Client: My target is a Roadblock/LAMTOR2 domain-containing protein from a Nitrosopumilales archaeon. The site combines hydrophobic strand and helix surfaces with loops bearing charged residues.

Target: MNMDPRVRFVGVLAKDAKLIEGGMRKEVSPLLPADKDDLFYLRIISHLKELKDLASTLGDLGYGFIKMAKISFVYLSLKDSRTLLVSMEPDVDPSFIIPTIRNYMVE

Starting 65-residue minibinder: MRIEFTSEELAELMDLLADLFDEVERGGGSPEAKRRAQRELRRGLARIVERARERARRREEEERQ

Folding the sequences together gives this model.
């Protein structure tokens, strides 16, 4: 149980980007010191809030992903302005799961 | 109806996704492996979401009474 899992974080964020439920996988080694891991996710969440503020102009946020050298993450809009945030190892290709998650969790 | 997920249900989703990604990698990323993983995802999501929906239905029923 010492292998890094492919999925590190699954959480649901409120409209104001507060984490409602979920979070980091319990046994994952952090990429950053513990206090800096929280800041990293807060920065991602703040960026998502900025995109959601543009919804009156650009339409509702649907989904997206960001790929970095050591981590990737996917976000999907849920009902009631909530957001599902998933982080994973960078070699993972999440494209094939997005339509299925949206079909089951948004509706 | 507002559907809420518990910590345990989100952990189940996390494990489901990790297992599916492992299966796709073992299958070399082939379209066939991805289709199999999608079927497993649909089954697992259906279980998770239905539990959350049943909880929401009971909550609404209690609030009306």
């Amino acid at each position: 149980m010492n292998m890094d899992p492919r999925v590190r974080f699954v959480g649901v964020l409120a409209k104001d980007a507060k984490l409602i439920e979920g979070g980091m996988r319990k046994e994952v080694s952090p990429l950053l010191p513990a206090d800096k891991d929280d800041l990293f996710y807060l920065r991602i969440i703040s960026h998502l809030k900025e995109l959601k503020d543009l919804a009156s102009t650009l339409g509702d946020l649907g989904y997206g992903f960001i790929k970095m050298a050591k981590i990737s993450f996917v976000y999907l809009s849920l009902k009631d302005s909530r957001t599902l945030l998933v982080s994973m190892e960078p070699d993972v290709d999440p494209s094939f799961i997005i339509p299925t998650i949206r079909n089951y969790m948004v509706e | 109806m507002r559907i809420e997920f518990t910590s345990e249900e989100l952990a189940e989703l996390m494990d489901l996704l990790a297992d599916l990604f492992d299966e796709v990698e073992r299958g070399g990323g082939s379209p066939e492996a991805k289709r199999r993983a999608q079927r497993e995802l649909r089954r697992g999501l259906a279980r998770i979401v239905e539990r959350a929906r049943e909880r929401a239905r009971r909550r609404e029923e209690e609030e009306r009474q």

Consultant: The structures and binding outcomes here are all computed, not measured. Every mutation is in the binder, which meets the site mainly through two helices.

Client: Would you keep or drop the candidate with Leu10→Tyr and Val49→Leu?

Consultant: Drop it; predicted binding suffers greatly. Leu10, in the first helix, nestles against target Val10, Val12, Glu21 and Gly22, while Val49, in the second, meets target Tyr104. The candidate has no reliable placement, so crowding by tyrosine is only a guess.

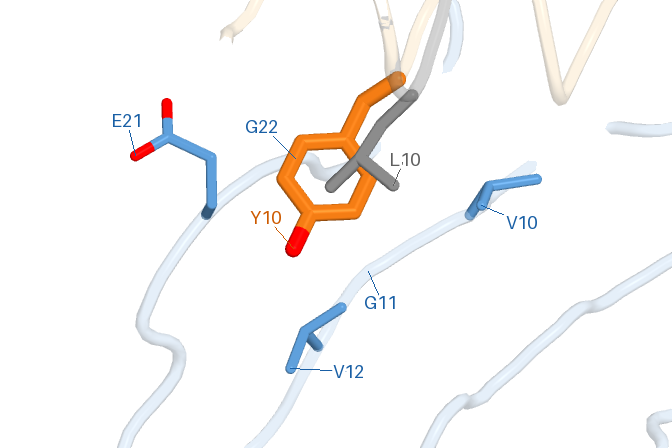
Leu10→Tyr overlaid on the earlier pose near target Val10, Val12 and Glu21, with the old side chain gray, the new orange and target residues blue. These views use one predicted model apiece and draw its polar contacts as dashes; a bond that most other predictions lack is treated as absent in the text.

Client: Asp22→Ala with Glu25→Ala: keep or toss?

Consultant: Toss; modelled binding worsens. Both first-helix acids form salt bridges with target Arg6, which the alanines hardly reach. Leaving that arginine without either partner probably costs affinity.

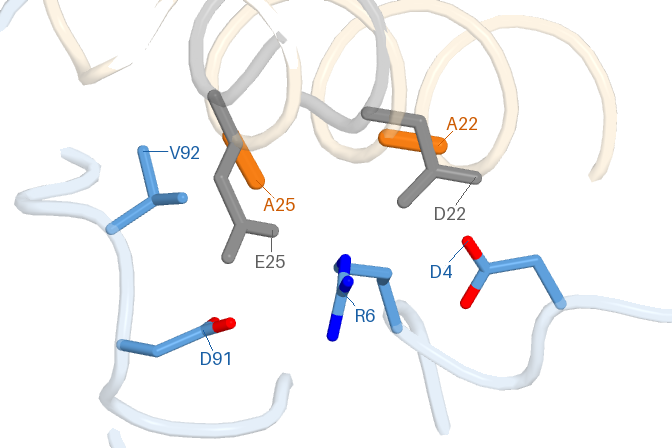
Asp22→Ala and Glu25→Ala near target Arg6 and Asp91.

Client: True or false: Arg2→Gln, Leu13→Val and Ala46→Leu would boost affinity.

Consultant: False; predicted affinity falls sharply. Leu13 rests against target Met105, while Arg2 and Ala46 only graze the target. Valine may be too short, but no dependable pose emerges to separate the three effects.

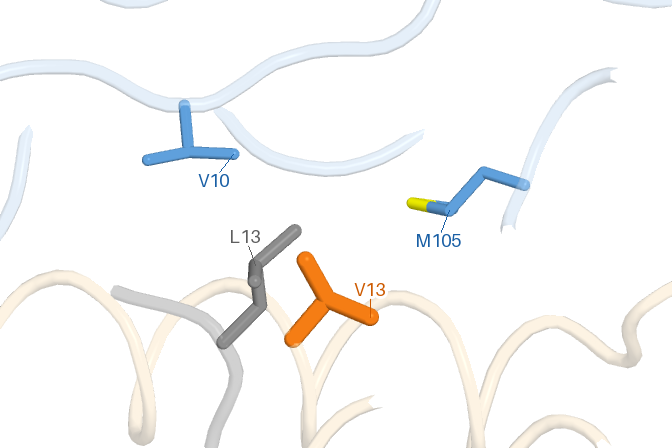
Leu13→Val near target Val10 and Met105.

Client: Would you keep Leu10→Ala with Phe21→Tyr?

Consultant: Drop it; computed binding is far weaker. Phe21, in the first helix, sits among target Arg6, Val7, Val92, Pro94, Phe96 and Ile97. Tyrosine adds a hydroxyl there, and alanine removes most of Leu10's packing surface. The pose is uncertain, so neither takes the blame alone.

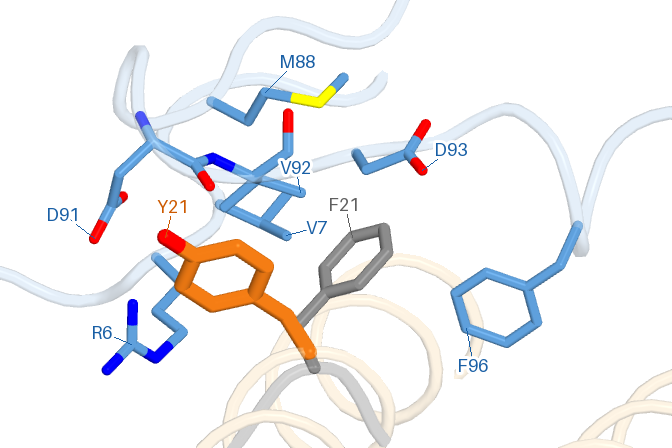
Phe21→Tyr overlaid on the earlier pose near target Val7, Val92 and Phe96.

Client: Leu13→Met with Asp22→Ser: keep or toss?

Consultant: Toss; predicted binding worsens greatly. Methionine puts a more flexible chain beside target Met105, and serine removes a charge that pairs with target Arg6. Without a trustworthy pose, the cause stays open.

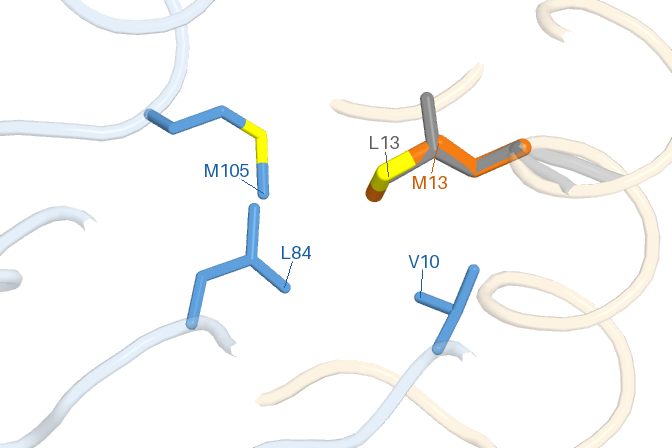
Leu13→Met near target Val10, Leu84 and Met105.

Client: True or false: Met14→Leu with Arg53→Val would raise affinity.

Consultant: False; expected affinity drops steeply. Met14 lies against target Val7, Val10 and Arg25, whereas Arg53 only brushes the target. Branched leucine may fit worse than slender methionine, though the candidate cannot be placed reliably.

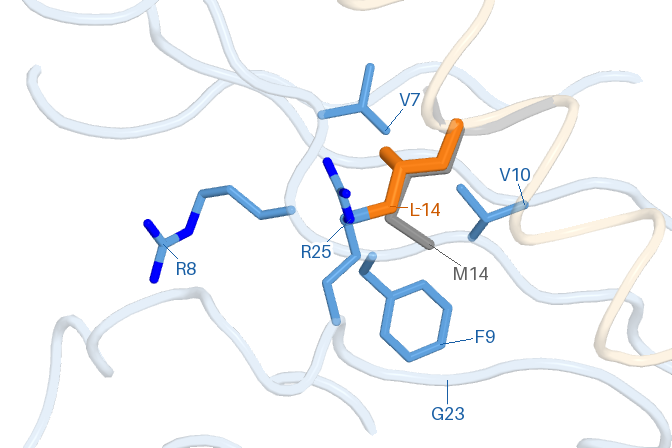
Met14→Leu near target Val7, Val10 and Arg25.

Client: Would you keep Ile3→Met with Ala18→Asn?

Consultant: Keep it; predicted binding improves, making this the best design so far. Met3, in the opening loop, retains a backbone hydrogen bond to target Arg82 and adds packing against target Met105. Asn18 preserves alanine's contact with target Val7 and hydrogen-bonds to the backbone of target Arg6 and Val7. Either gain could help, and both mutations carry forward.

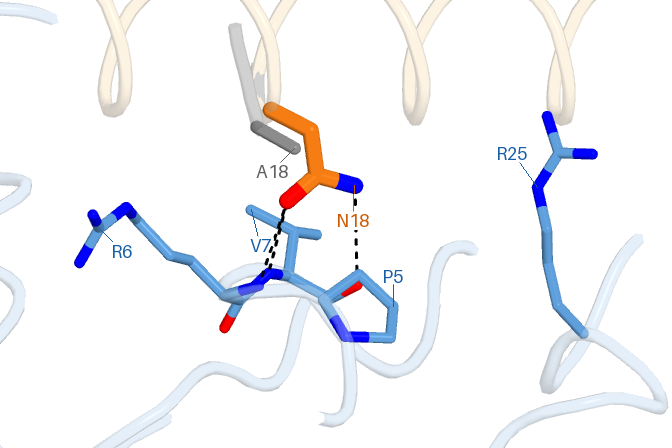
Ala18→Asn near target Pro5, Arg6 and Val7.

Client: Arg42→Met with Leu45→Ala: keep or toss?

Consultant: Toss; modelled binding is much worse. In the second helix, Met42 meets target Tyr104 as arginine does. But Leu45 spans target Thr100, Ile101, Tyr104 and Met105, and alanine merely skims that tyrosine. Lost hydrophobic packing is the likely cause.

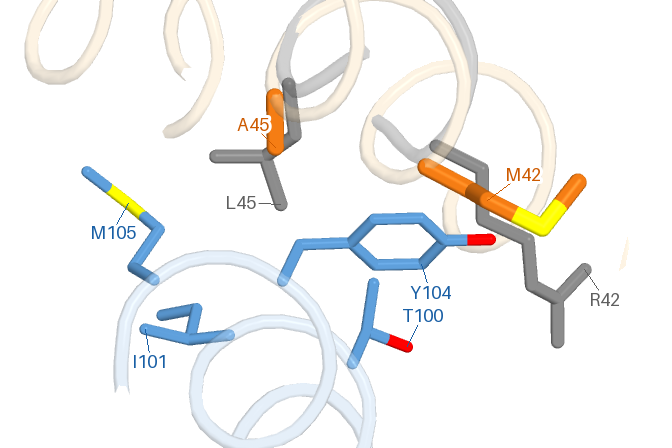
Arg42→Met and Leu45→Ala near target Thr100, Ile101, Tyr104 and Met105.

Client: True or false: Asp15→Glu with Val24→Ala would boost affinity.

Consultant: False; computed affinity goes down. Either acid pairs with target Arg25, and position 24 scarcely reaches target Phe96 either way, so these contacts explain little. Elsewhere, binder Gln38 loses a hydrogen bond to target Thr100.

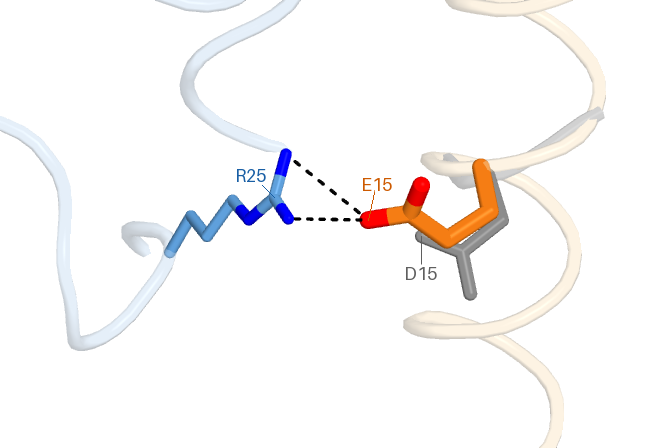
Asp15→Glu near target Arg25.

Client: Would you keep Leu10→Val with Gln38→Phe?

Consultant: Drop it; predicted binding suffers. The shorter valine loses target Gly11, Val12 and Glu21. Phe38, in the second helix, lies against target Phe96 and Thr100 but cannot make glutamine's hydrogen bonds to them. Both losses may matter.

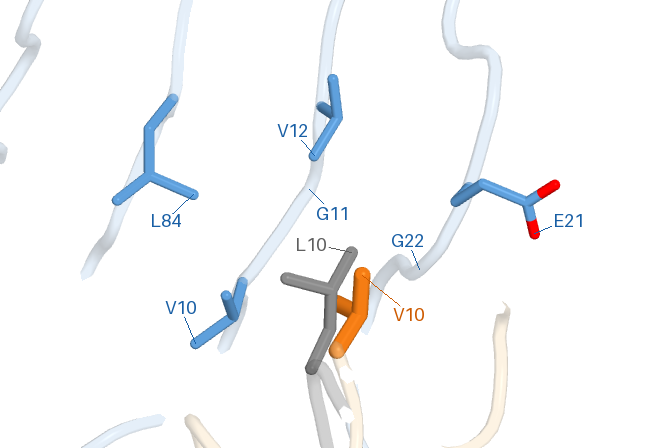
Leu10→Val near target Val10, Val12 and Gly22.

Client: Asn18→Leu with Lys34→Asn: keep or toss?

Consultant: Toss; expected binding is far worse. Leucine lacks the amide that bonds to the target backbone, and asparagine is shorter than Lys34, which leans on target Phe96. These are plausible costs, but no credible pose confirms them.

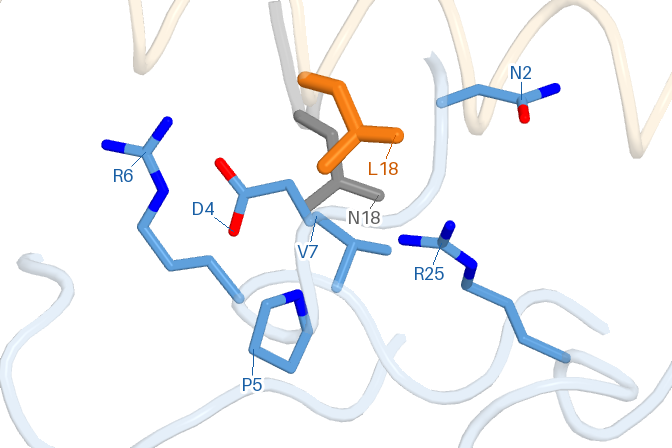
Asn18→Leu near target Pro5, Arg6 and Val7.

Client: True or false: Leu20→Ala with Asp22→Leu would raise affinity.

Consultant: True; predicted affinity rises, and both join the best design so far. Leu22 trades the salt bridge for packing against target Arg6, whose side chain has a nonpolar stretch. Ala20 keeps target Phe96 but loses target Ile97, while binder Leu17 gains target Val86 and Ile97. The smaller residue may let the helix settle differently.

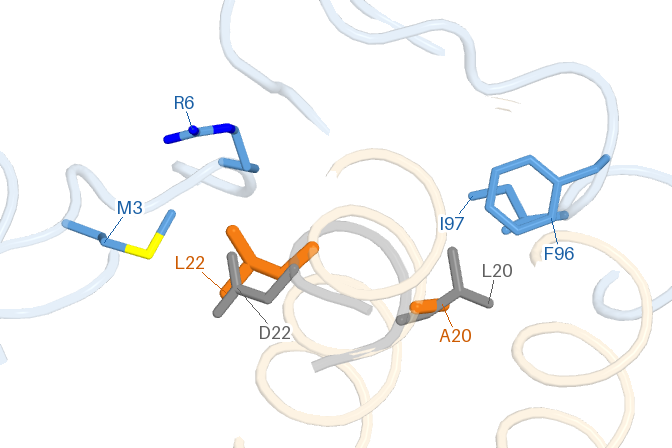
Leu20→Ala and Asp22→Leu near target Arg6, Phe96 and Ile97.

Client: Would you keep Glu4→Asn with Leu10→Ile?

Consultant: Either way; modelled binding hardly shifts, so neither carries forward. Loop position 4 only grazes target Arg82 before and after. Isoleucine loses target Val12 but holds target Val10, Glu21 and Gly22, suggesting that similar hydrophobic bulk suffices.

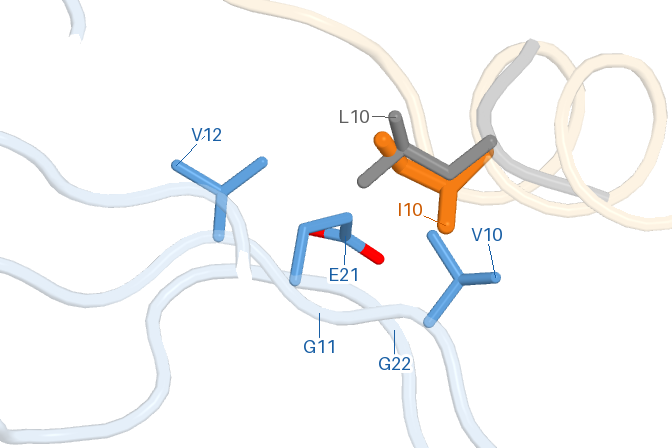
Leu10→Ile near target Val10, Val12 and Glu21.

Client: Leu10→Tyr, Asp15→Pro and Ala20→Ser: keep or toss?

Consultant: Toss; predicted binding worsens greatly. Tyr10 gains a hydrogen bond to target Arg82 but loses target Val10 and Gly22. Pro15 gives up the salt bridge to target Arg25 and may distort the helix. Ser20 still touches target Phe96. No single culprit is isolated.

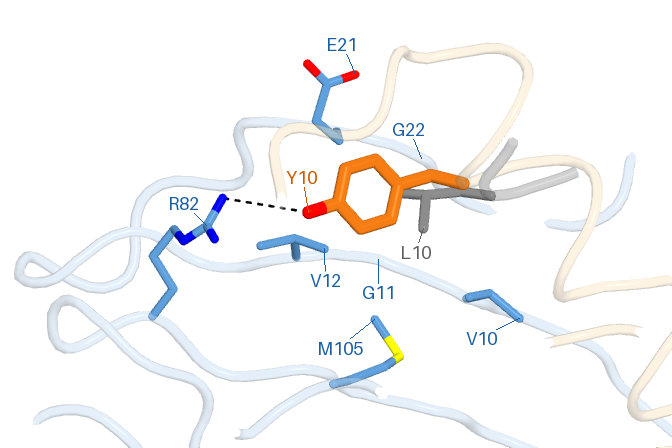
Leu10→Tyr near target Val12, Glu21 and Arg82.

Client: True or false: Met14→Phe with Gln38→Ala would boost affinity.

Consultant: False; computed affinity declines. Phe14 exchanges contact with target Phe9 for target Arg8 and loses a backbone hydrogen bond to target Arg25. Ala38 loses glutamine's packing and hydrogen bond with target Phe96. Either change could be responsible.

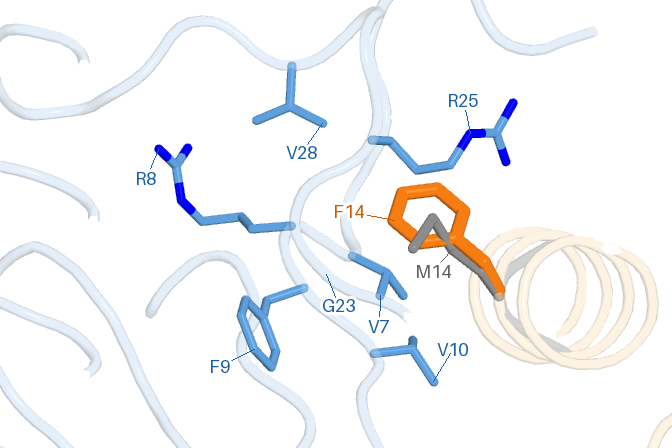
Met14→Phe near target Arg8, Phe9 and Arg25.

Client: Would you keep Ala11→Arg, Asp15→Glu and Phe21→Tyr?

Consultant: Keep all three; predicted binding improves. Position 11 makes no lasting target contact either way, and Glu15 retains the bridge to target Arg25. Tyr21 keeps much of phenylalanine's packing and adds a hydrogen bond to the backbone of target Asp93. That bond plausibly helps, but Tyr21 and Glu15 each also appear in a weaker candidate, so context seems to matter.

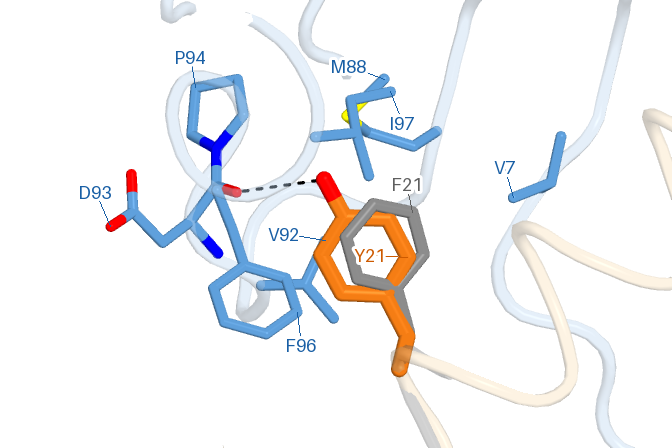
Phe21→Tyr near target Val92, Asp93 and Phe96.

Client: Which design is best overall?

Consultant: That candidate, with a confidently modelled interface and far better predicted binding than the start. It carries Ile3→Met, Ala11→Arg, Asp15→Glu, Ala18→Asn, Leu20→Ala, Phe21→Tyr and Asp22→Leu.

Its sequence: MRMEFTSEELRELMELLNDAYLEVERGGGSPEAKRRAQRELRRGLARIVERARERARRREEEERQ

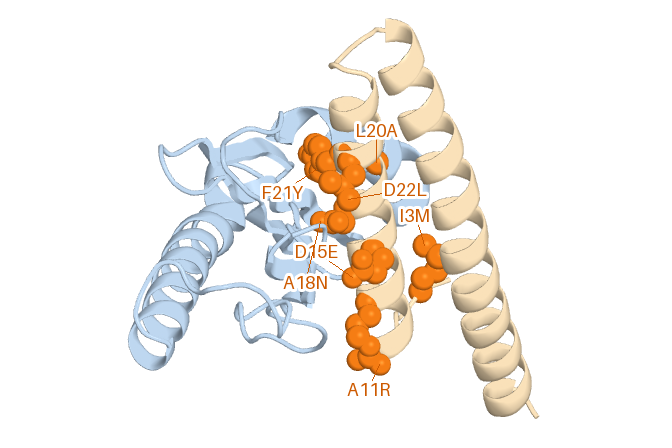
The final complex, with the target pale blue, the binder pale orange and side chains that differ from the start as orange spheres.

Client: What does this target want from a binder?

Consultant: The predictions favor a hydrophobic core: leucine or isoleucine at binder position 10 and methionine at 14 against the target's strands and loops, leucine at 13 and 17, an aromatic ring at 21, and leucine at 45 against the target's helix. Around it, they favor hydrogen bonds to the target backbone from binder Asn18, Tyr21 and Gln38, plus acids at 15 and 25 facing target Arg25 and Arg6. Binder Met3 fares well alongside Asn18, as does Ala20 with Leu22.

They disfavor small residues or tyrosine at 10, leucine or phenylalanine at 14, proline at 15, alanine at 45, and losing the amides at 18 or 38. Because the mutations come in groups, each individual preference remains an inference.